# Tuning a minibinder against a tRNA methyltransferase domain

The target is a tRNA (guanine-N(1)-)-methyltransferase C-terminal domain-containing protein from Candidatus Cloacimonadota.

Target sequence: MTKLYLALVHYPVYNKYGKVIMTSIANLDIHDIARTAACYGIESYTIISPDPLQREMVGRILDFWDTNDALLYNPDRREALARVTCQESIEALISQITSQEGLQPIVITTTAREIPGQISFGDLDSLCAGSRPALLLFGTGYGLAEEIHRSADYILMPIKGTGSYNHLSVRSAVAIVLDRITSENINGRNHGYSANNRQRPNQNRLSRLSRRRYGQGPL

Starting binder: MTLLSEEAAEKILEASYVFRDSVKDEIDLIFRVDKDTGKRYVIAPGGNVYEVKTAEDLIEVNELNQ

Co-folded model of the target and the binder:
């Protein structure tokens, strides 16, 4: 099983009008994504912001949860937050993972938009079964800037619901992606799920995996 | 942290390519660093703009707008 890394990107991302902005790091995204990541055995959850004050805020929050008082009060939350870190850029994170693992990670971006050449969740699961570490990038705001998608190895297909609403919170998007790519690797669809539907093969041709340029993407 | 006056906030919103009414549809706080002064601002849904100077200011803005 490959090591899987997760990052939440605060810059460069889009606003509603397709302009590049920086978002402020939200406390709820720190806690909820950390808990989800811990549940799914994510190697590290990295919060990316180029602003040092933003990263300092995260550090103060993490330091609070690394105290003896927090350990006595909520040891489970301290455990979830232990794998949270900050980085100034995607490039710095890729370099850090490369140094730690001895291999460059496969970089996969996420988006709410449907475009040609995206990989399926089955394709992503297959990549995660390989030997290279994988890095999943999630965007805040109205999504990752186009240059991030252009630089990535793969772009994951969007999560589709049954209606026309397509504005999942990033916390929900993370949880859904992680559950879809780890359900086949968890002990027989553990936790009461039947095995009768989980073995459907991906019908897409594997030779179609490619990097794709990507337009402005709202969430 | 310092909540900006409506007039001062409008200048920050304009520089960030946002209109006050359109910020109500944003789900995330926008963060801006003024290139010339180094001052940092958080733009909240609804159009309130806060000048922030410290990590504690950021925590406070987070709590007000969660």
């Amino acid at each position: 099983m490959t090591k899987l890394y997760l990052a939440l990107v605060h810059y460069p991302v889009y606003n509603k009008y397709g302009k590049v902005i920086m978002t402020s790091i939200a406390n709820l995204d720190i806690h909820d994504i950390a808990r989800t990541a811990a549940c799914y055995g994510i190697e590290s959850y990295t919060i990316i912001s180029p602003d040092p004050l933003q990263r300092e805020m995260v550090g103060r929050i993490l330091d609070f949860w690394d105290t003896n008082d927090a350990l006595l009060y909520n040891p489970d939350r301290r455990e979830a937050l232990a794998r949270v870190t900050c980085q100034e850029s995607i490039e710095a994170l890729i370099s850090q993972i490369t140094s730690q693992e001895g291999l460059q990670p496969i970089v996969i971006t996420t988006t709410a938009r449907e475009i040609p050449g995206q990989i399926s969740f089955g394709d992503l699961d297959s990549l995660c079964a390989g030997s290279r570490p994988a890095l999943l990038l999630f965007g805040t705001g109205y999504g990752l800037a186009e240059e991030i998608h252009r630089s990535a190895d793969y772009i994951l297909m969007p999560i589709k619901g049954t209606g026309s609403y397509n504005h999942l919170s990033v916390r929900s998007a993370v949880a859904i992606v992680l559950d879809r790519i780890t359900s086949e690797n968890i002990n027989g669809r553990n936790h009461g799920y039947s095995a009768n539907n989980r073995q459907r093969p991906n019908q897409n041709r594997l030779s179609r995996l490619s990097r794709r340029r990507y337009g402005q993407g709202p969430l | 942290m310092t909540l900006l006056s409506e007039e001062a906030a409008e200048k920050i919103l304009e520089a960030s390519y946002v209109f006050r009414d359109s910020v109500k549809d944003e789900i995330d706080l926008i963060f801006r660093v003024d290139k010339d002064t180094g001052k940092r601002y958080v733009i909240a849904p609804g159009g309130n703009v806060y000048e922030v100077k410290t990590a504690e200011d950021l925590i406070e803005v987070n709590e007000l707008n969660q």

All structures and binding outcomes here are computed predictions, and none has been measured.

1. With the binder swaps p.Tyr17Gly+p.Lys24Ala+p.Ile27Pro+p.Glu63Arg, the design ranks higher than the start and becomes the reference. Loop residue Ile27 had no lasting contact, whereas Pro27 rests against target Gly141 and Tyr142, perhaps also stiffening its loop. Gly17 gives up tyrosine's packing against target Lys19, and positions 24 and 63 stay unengaged. Binder Glu26 gains target Asn15, while binder Asn62 loses its hold on target Ala26 and Asn27. The four swaps share the credit.

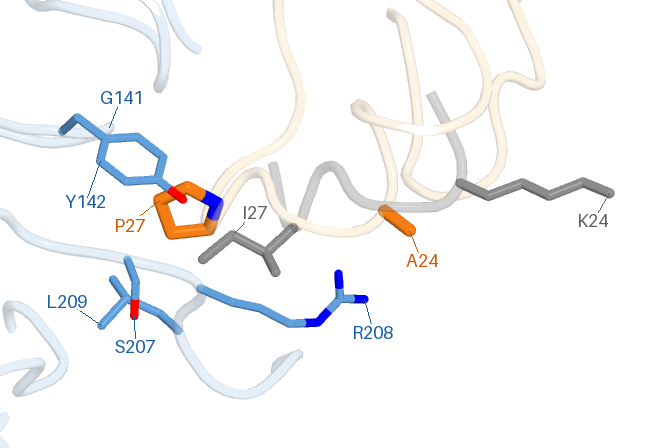
The swaps p.Ile27Pro+p.Lys24Ala, with target Gly141 and Tyr142; old side chains are gray, new ones orange and target residues blue. These views use one predicted model apiece and draw its polar contacts as dashes; only those that persist from model to model count as bonds in the text.

2. The pair p.Ser16Ala+p.Phe31Tyr ranks level with the reference, which stays. On the binder's first strand, Phe31 pairs backbones with target Met22 and lies against it and target Ser24, Asp51 and Gln54. Tyrosine keeps all this, reaches target Thr23 and adds a hydrogen bond to Asp51. Ala16 merely grazes target Lys19. Extra contacts need not improve predicted binding.

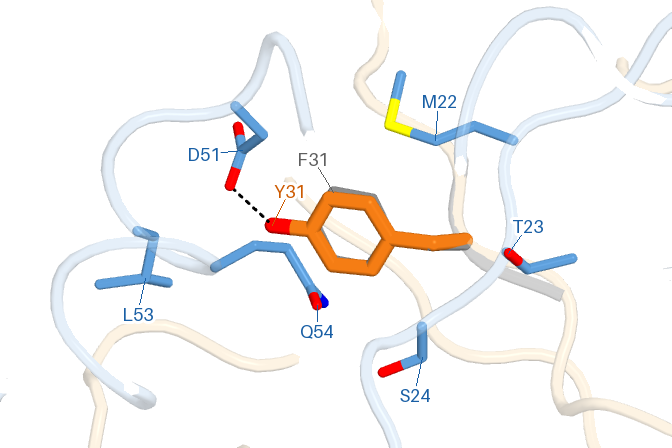
The swap p.Phe31Tyr amid target Met22, Thr23, Ser24, Asp51 and Gln54.

3. Under p.Ala55Gln+p.Asn65Lys, the binder ranks far lower and cannot be placed reliably on the target. Ala55, in the second helix, nestles against target Glu56, Met57 and Arg60, where a long polar glutamine may fit poorly. Asn65 makes no regular contact, so position 55 is the likelier cause.

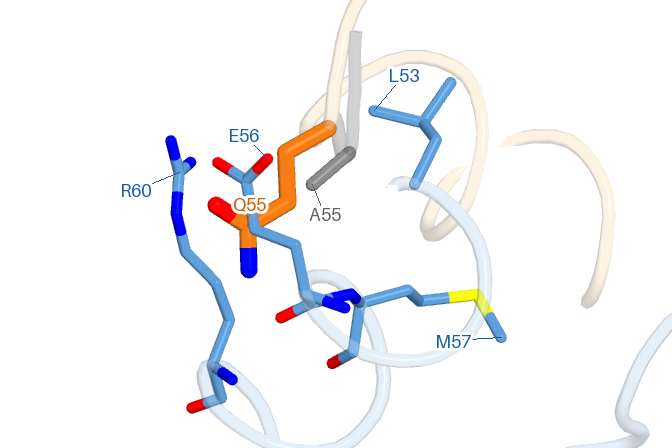
The swap p.Ala55Gln, overlaid on the reference pose near target Glu56, Met57 and Arg60.

4. The swaps p.Ala24Leu+p.Glu26Tyr rank far lower, leaving the binding geometry uncertain. In the reference loop, Glu26 lies against target Asn15 and Tyr142 and hydrogen-bonds to the backbone of target Lys16. A bulky ring may be unable to reproduce that arrangement. Ala24 has no contact to lose, though leucine could alter the loop.

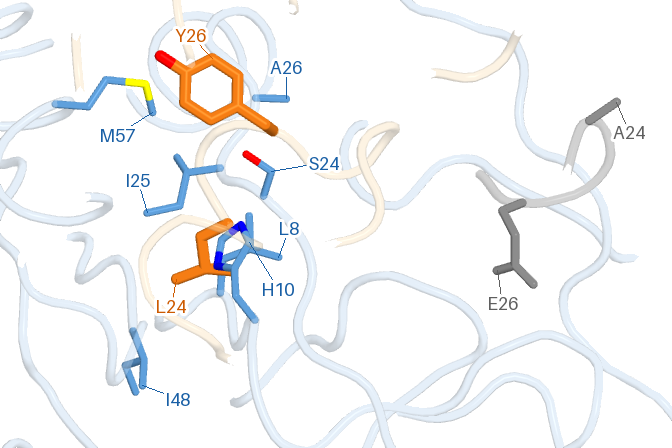
The swaps p.Glu26Tyr+p.Ala24Leu, overlaid on the reference pose, with target Ser24, Ile25 and Ala26.

5. Combining p.Gly17His+p.Phe31Leu+p.Ile59Leu+p.Arg63Leu gives a design that ranks lower. Leu31 keeps phenylalanine's partners, His17 settles against target Lys19, Leu59 adds target Ile61 to Met57, and Leu63 brushes target Asn27. Binder Asn62 also regains contacts. None of this explains the drop, although leucine may fill the site at 31 less well than a flat ring.

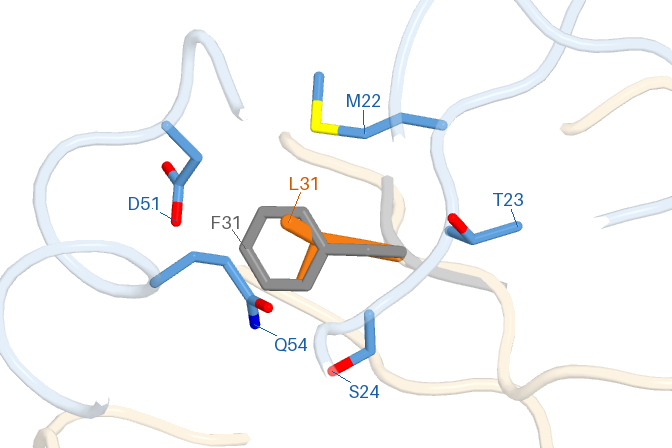
The swap p.Phe31Leu beside target Met22, Ser24, Asp51 and Gln54.

6. With p.Asp25Ala+p.Leu58Gln, the design ranks far lower and has no dependable docked position. Alanine cannot keep the salt bridge from loop residue Asp25 to target Lys16. Helical Leu58 sits against target Leu53, Gln54 and Met57, a largely greasy patch where burying a polar amide is probably costly. The two effects are not separated here.

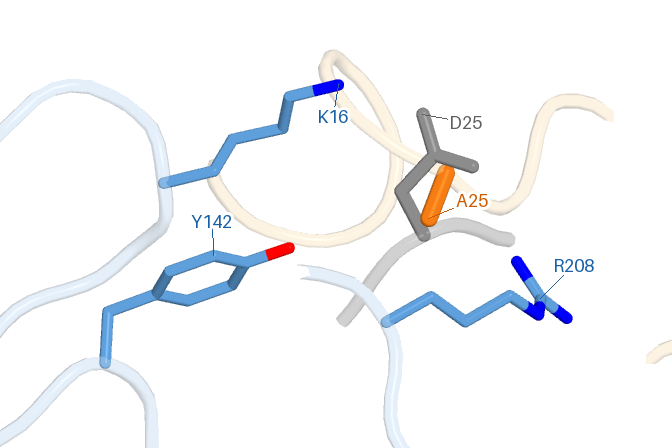
The swap p.Asp25Ala, overlaid on the reference pose near target Lys16 and Tyr142.

7. The set p.Leu29Val+p.Ile30Val+p.Phe31Gln+p.Leu58Asn ranks far lower, with no trustworthy complex. In the reference, Leu29 bonds backbone to backbone with target Ser24, and Ile30 leans on target Ile21. Both shrink, while Phe31 and Leu58 turn polar. Losing so much hydrophobic surface plausibly undoes the interface, with Leu58 again among the suspects.

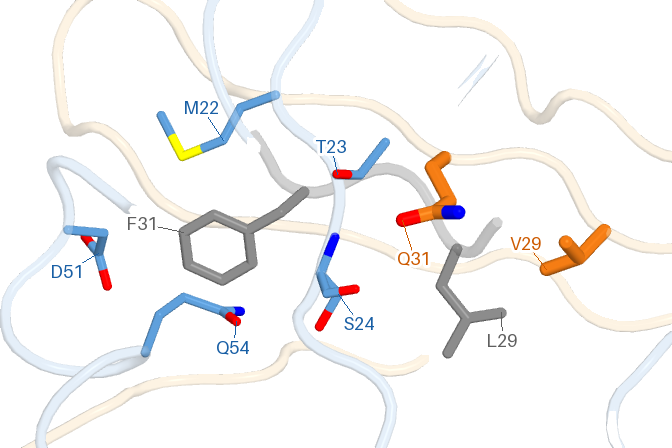
The swaps p.Phe31Gln+p.Leu29Val, overlaid on the reference pose by target Met22, Ser24 and Asp51.

8. The variant p.Ala24Phe+p.Pro27Gly+p.Phe31Leu+p.Asn65Phe ranks lower. Gly27 loses proline's contact with target Gly141 and Tyr142, and binder Asp25 lets go of target Lys16 and Tyr142, suggesting a looser loop. Neither new phenylalanine engages the target, and Leu31 again keeps the old partners. Added hydrogen bonds from binder Gly17 and Asn62 do not make up the difference.

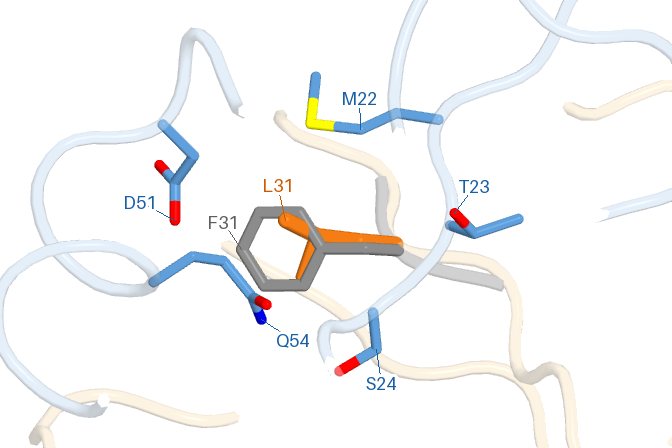
The swap p.Phe31Leu with target Met22, Ser24, Asp51 and Gln54.

9. After p.Pro27Val+p.Phe31Met+p.Arg32Asp+p.Ile59Ala, the binder ranks far lower and its placement is unresolved. The swaps remove the loop proline and the ring at 31, and shorten the side chain touching target Met57. Arg32 has no regular target partner, but reversing its charge could affect the binder's fold. No single cause stands out.

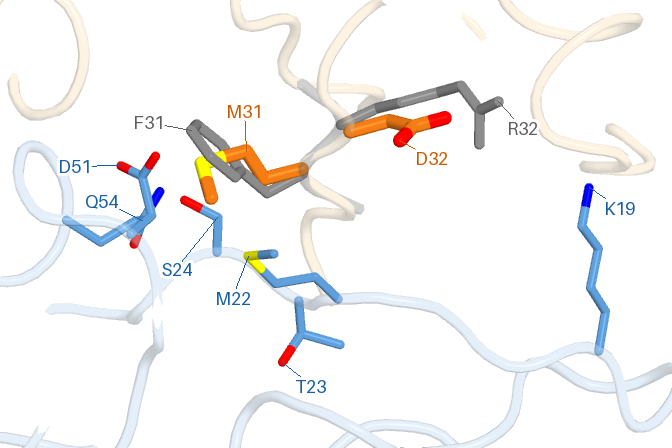
The swaps p.Phe31Met+p.Arg32Asp, overlaid on the reference pose, with target Lys19, Met22 and Asp51.

10. For p.Lys53Arg+p.Ala55Val, the rank is essentially unchanged and the reference stands. Arginine, like lysine, only skims target Leu53, and binder Phe19 picks up target Tyr17. Val55 keeps alanine's contacts with target Glu56, Met57 and Arg60. Given round 3, this site seems to accept a compact nonpolar group more readily than a long polar one.

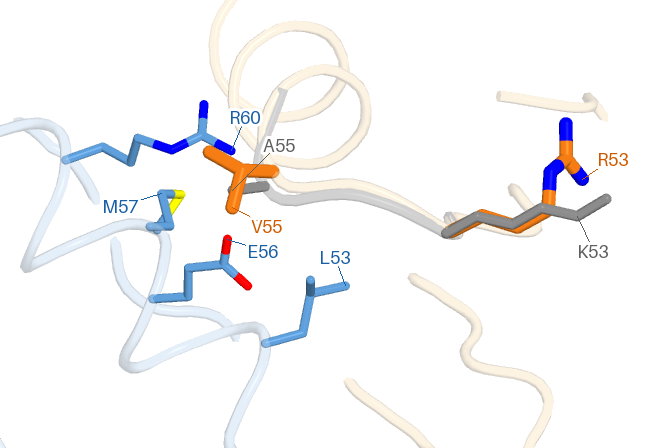
The swaps p.Ala55Val+p.Lys53Arg near target Leu53, Glu56, Met57 and Arg60.

11. The pair p.Phe31Leu+p.Asn62Ile ranks far lower. Leu31 retains the usual partners. Ile62 trades asparagine's hydrogen bond to the backbone of target Ile25 for contact with target Met57 and Leu219, and binder Arg63 also meets Leu219. The other Leu31 designs fall less far, which hints that position 62 needs a polar group to satisfy the target's backbone.

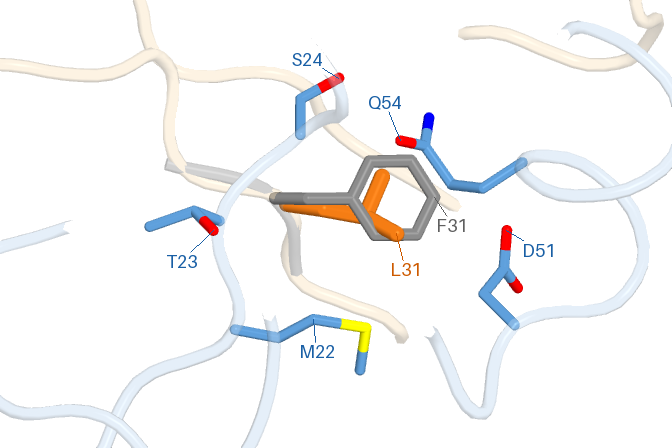
The swap p.Phe31Leu against target Met22, Ser24, Asp51 and Gln54.

12. With p.Ser16Trp+p.Val18Thr, the design ranks about even, so the reference is retained. Trp16, in the first helix, only grazes target Lys19, and Thr18 drops valine's faint contact with target Asn15. Binder Asn62 recovers target Ala26 and Asn27. Since both alanine and tryptophan are tolerated, side chain 16 appears peripheral.

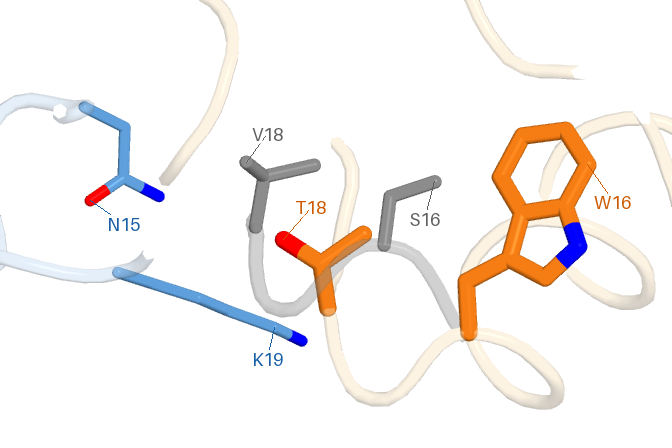
The swaps p.Ser16Trp+p.Val18Thr near target Asn15 and Lys19.

13. The combination p.Ser22Lys+p.Glu26Tyr+p.Phe31Pro+p.Arg40Gln ranks far lower and yields no credible docking. Proline lacks the backbone NH used in strand pairing, threatening the link to target Met22. Glutamine cannot replace the salt bridge from Arg40, on the second strand, to target Asp51. Ser22, which touches target Tyr17, and Glu26 are replaced too, so blame cannot be assigned.

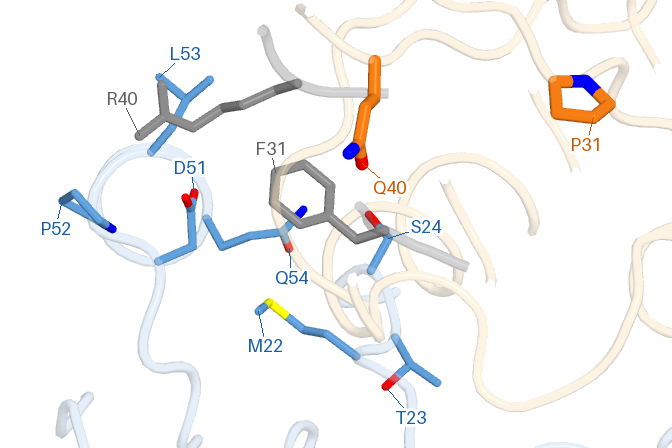
The swaps p.Phe31Pro+p.Arg40Gln, overlaid on the reference pose by target Met22, Asp51 and Leu53.

14. The design carrying p.Gly17Tyr+p.Phe31Ser ranks lower. The restored Tyr17 lies against target Lys19 and hydrogen-bonds through its backbone to target Asn15. Ser31 preserves the strand pairing but no longer reaches target Asp51 and Gln54. That shortfall is a plausible cause, though the loss of Gly17 may contribute.

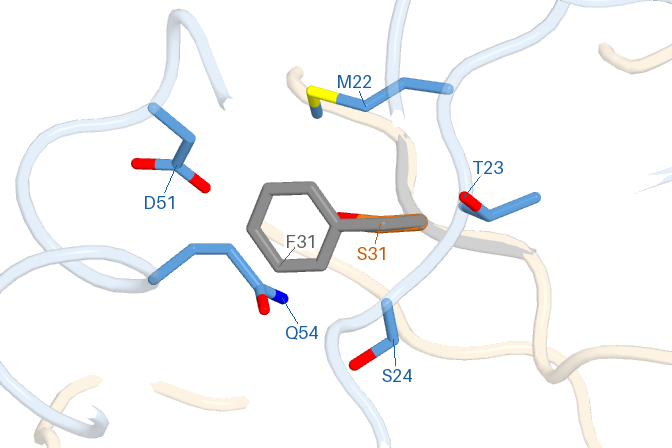
The swap p.Phe31Ser, with target Met22, Ser24, Asp51 and Gln54.

15. Together, p.Lys11Arg+p.Asp25Gly+p.Phe31Tyr+p.Asn62Asp rank on a par with the reference and are not adopted. Tyr31 again bonds to target Asp51, Asp62 shifts the backbone hydrogen bond from target Ile25 to Asn27, and position 11 stays unengaged. Gly25 forfeits the salt bridge to target Lys16, and binder Glu26, Arg40 and Ala55 shed some contacts. The bridge thus looks dispensable here, pointing toward Leu58 in round 6.

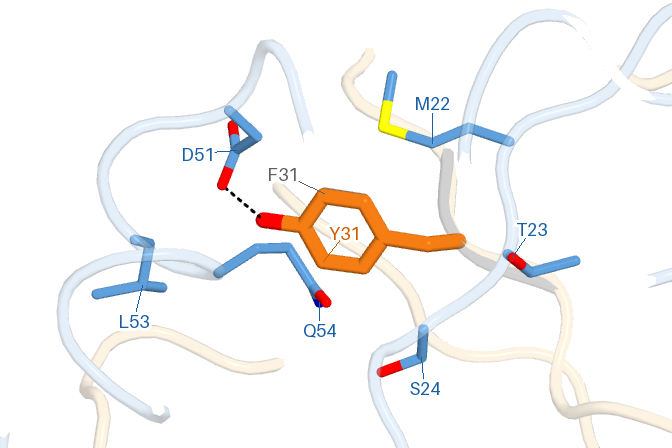
The swap p.Phe31Tyr among target Met22, Thr23, Asp51 and Gln54.

16. With p.Glu26Tyr+p.Lys53Pro, the binder ranks far lower and finds no convincing position. Lys53 has only a glancing contact with target Leu53, although proline could distort its loop. Every design with Tyr26 falls this far, suggesting that glutamate's fit against target Asn15, Lys16 and Tyr142 matters, though the swap is never tested alone.

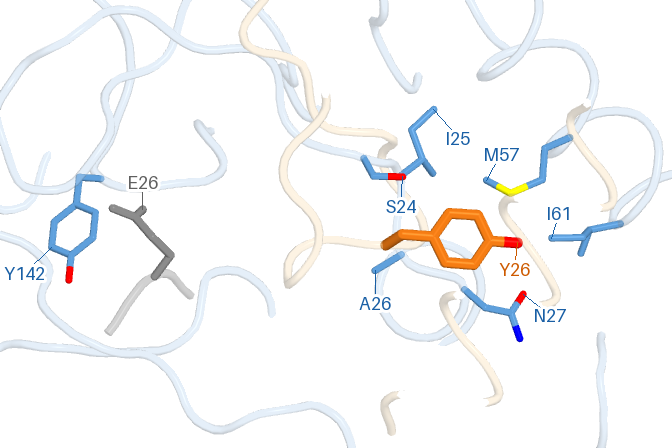
The swap p.Glu26Tyr, overlaid on the reference pose, with target Ala26, Asn27 and Tyr142.

17. The pair p.Phe31Tyr+p.Ala44Asp ranks higher and becomes the reference. Tyr31 adds target Thr23 and the hydrogen bond to Asp51, while strand position 44 has no lasting target contact before or after. Binder Gly17 and Ser22 gain hydrogen bonds to target Asn15 and Tyr17 respectively, and binder Glu26 now rests against target Lys16. Tyr31 brings no gain in rounds 2 and 15, so Asp44 may help indirectly, but the credit belongs to the pair.

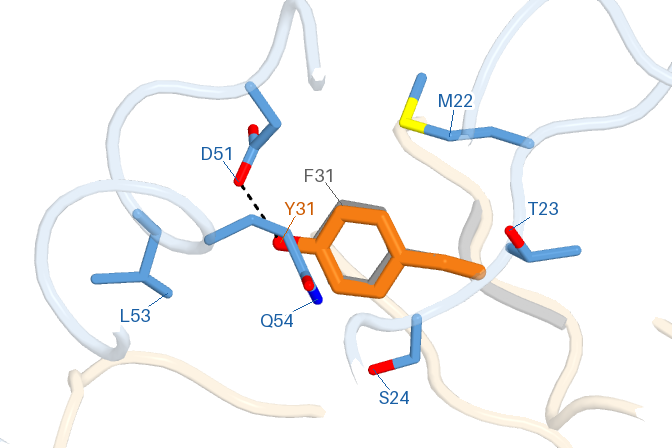
The swap p.Phe31Tyr beside target Met22, Thr23, Ser24, Asp51 and Gln54.

The best design overall is that of round 17, which also carries the four swaps of round 1. It ranks higher than the start, and its interface is predicted with confidence.

Final binder: MTLLSEEAAEKILEASGVFRDSVADEPDLIYRVDKDTGKRYVIDPGGNVYEVKTAEDLIEVNRLNQ

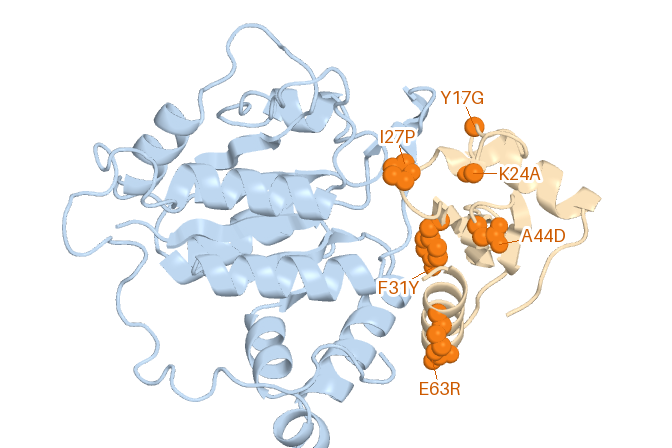
The whole final complex, with the target pale blue, the binder pale orange and side chains that differ from the start as orange spheres.

The predictions favor a binder that pairs the backbone of positions 29 and 31 with target Ser24 and Met22. Position 31 does best with an aromatic ring, and tyrosine can also bond to target Asp51, the salt-bridge partner of binder Arg40. In the preceding loop, they favor Glu26 against target Asn15, Lys16 and Tyr142, and Pro27 against target Gly141 and Tyr142. The second helix should offer a small nonpolar residue at 55, hydrophobic residues at 58 and 59 for the patch around target Met57, and a hydrogen-bonding side chain at 62.

Designs fare worse in the predictions with a nonaromatic residue at 31, tyrosine at 26, glutamine at 55, a polar residue at 58 or isoleucine at 62. Each of these comes with other swaps, so treat them as likely hazards to avoid.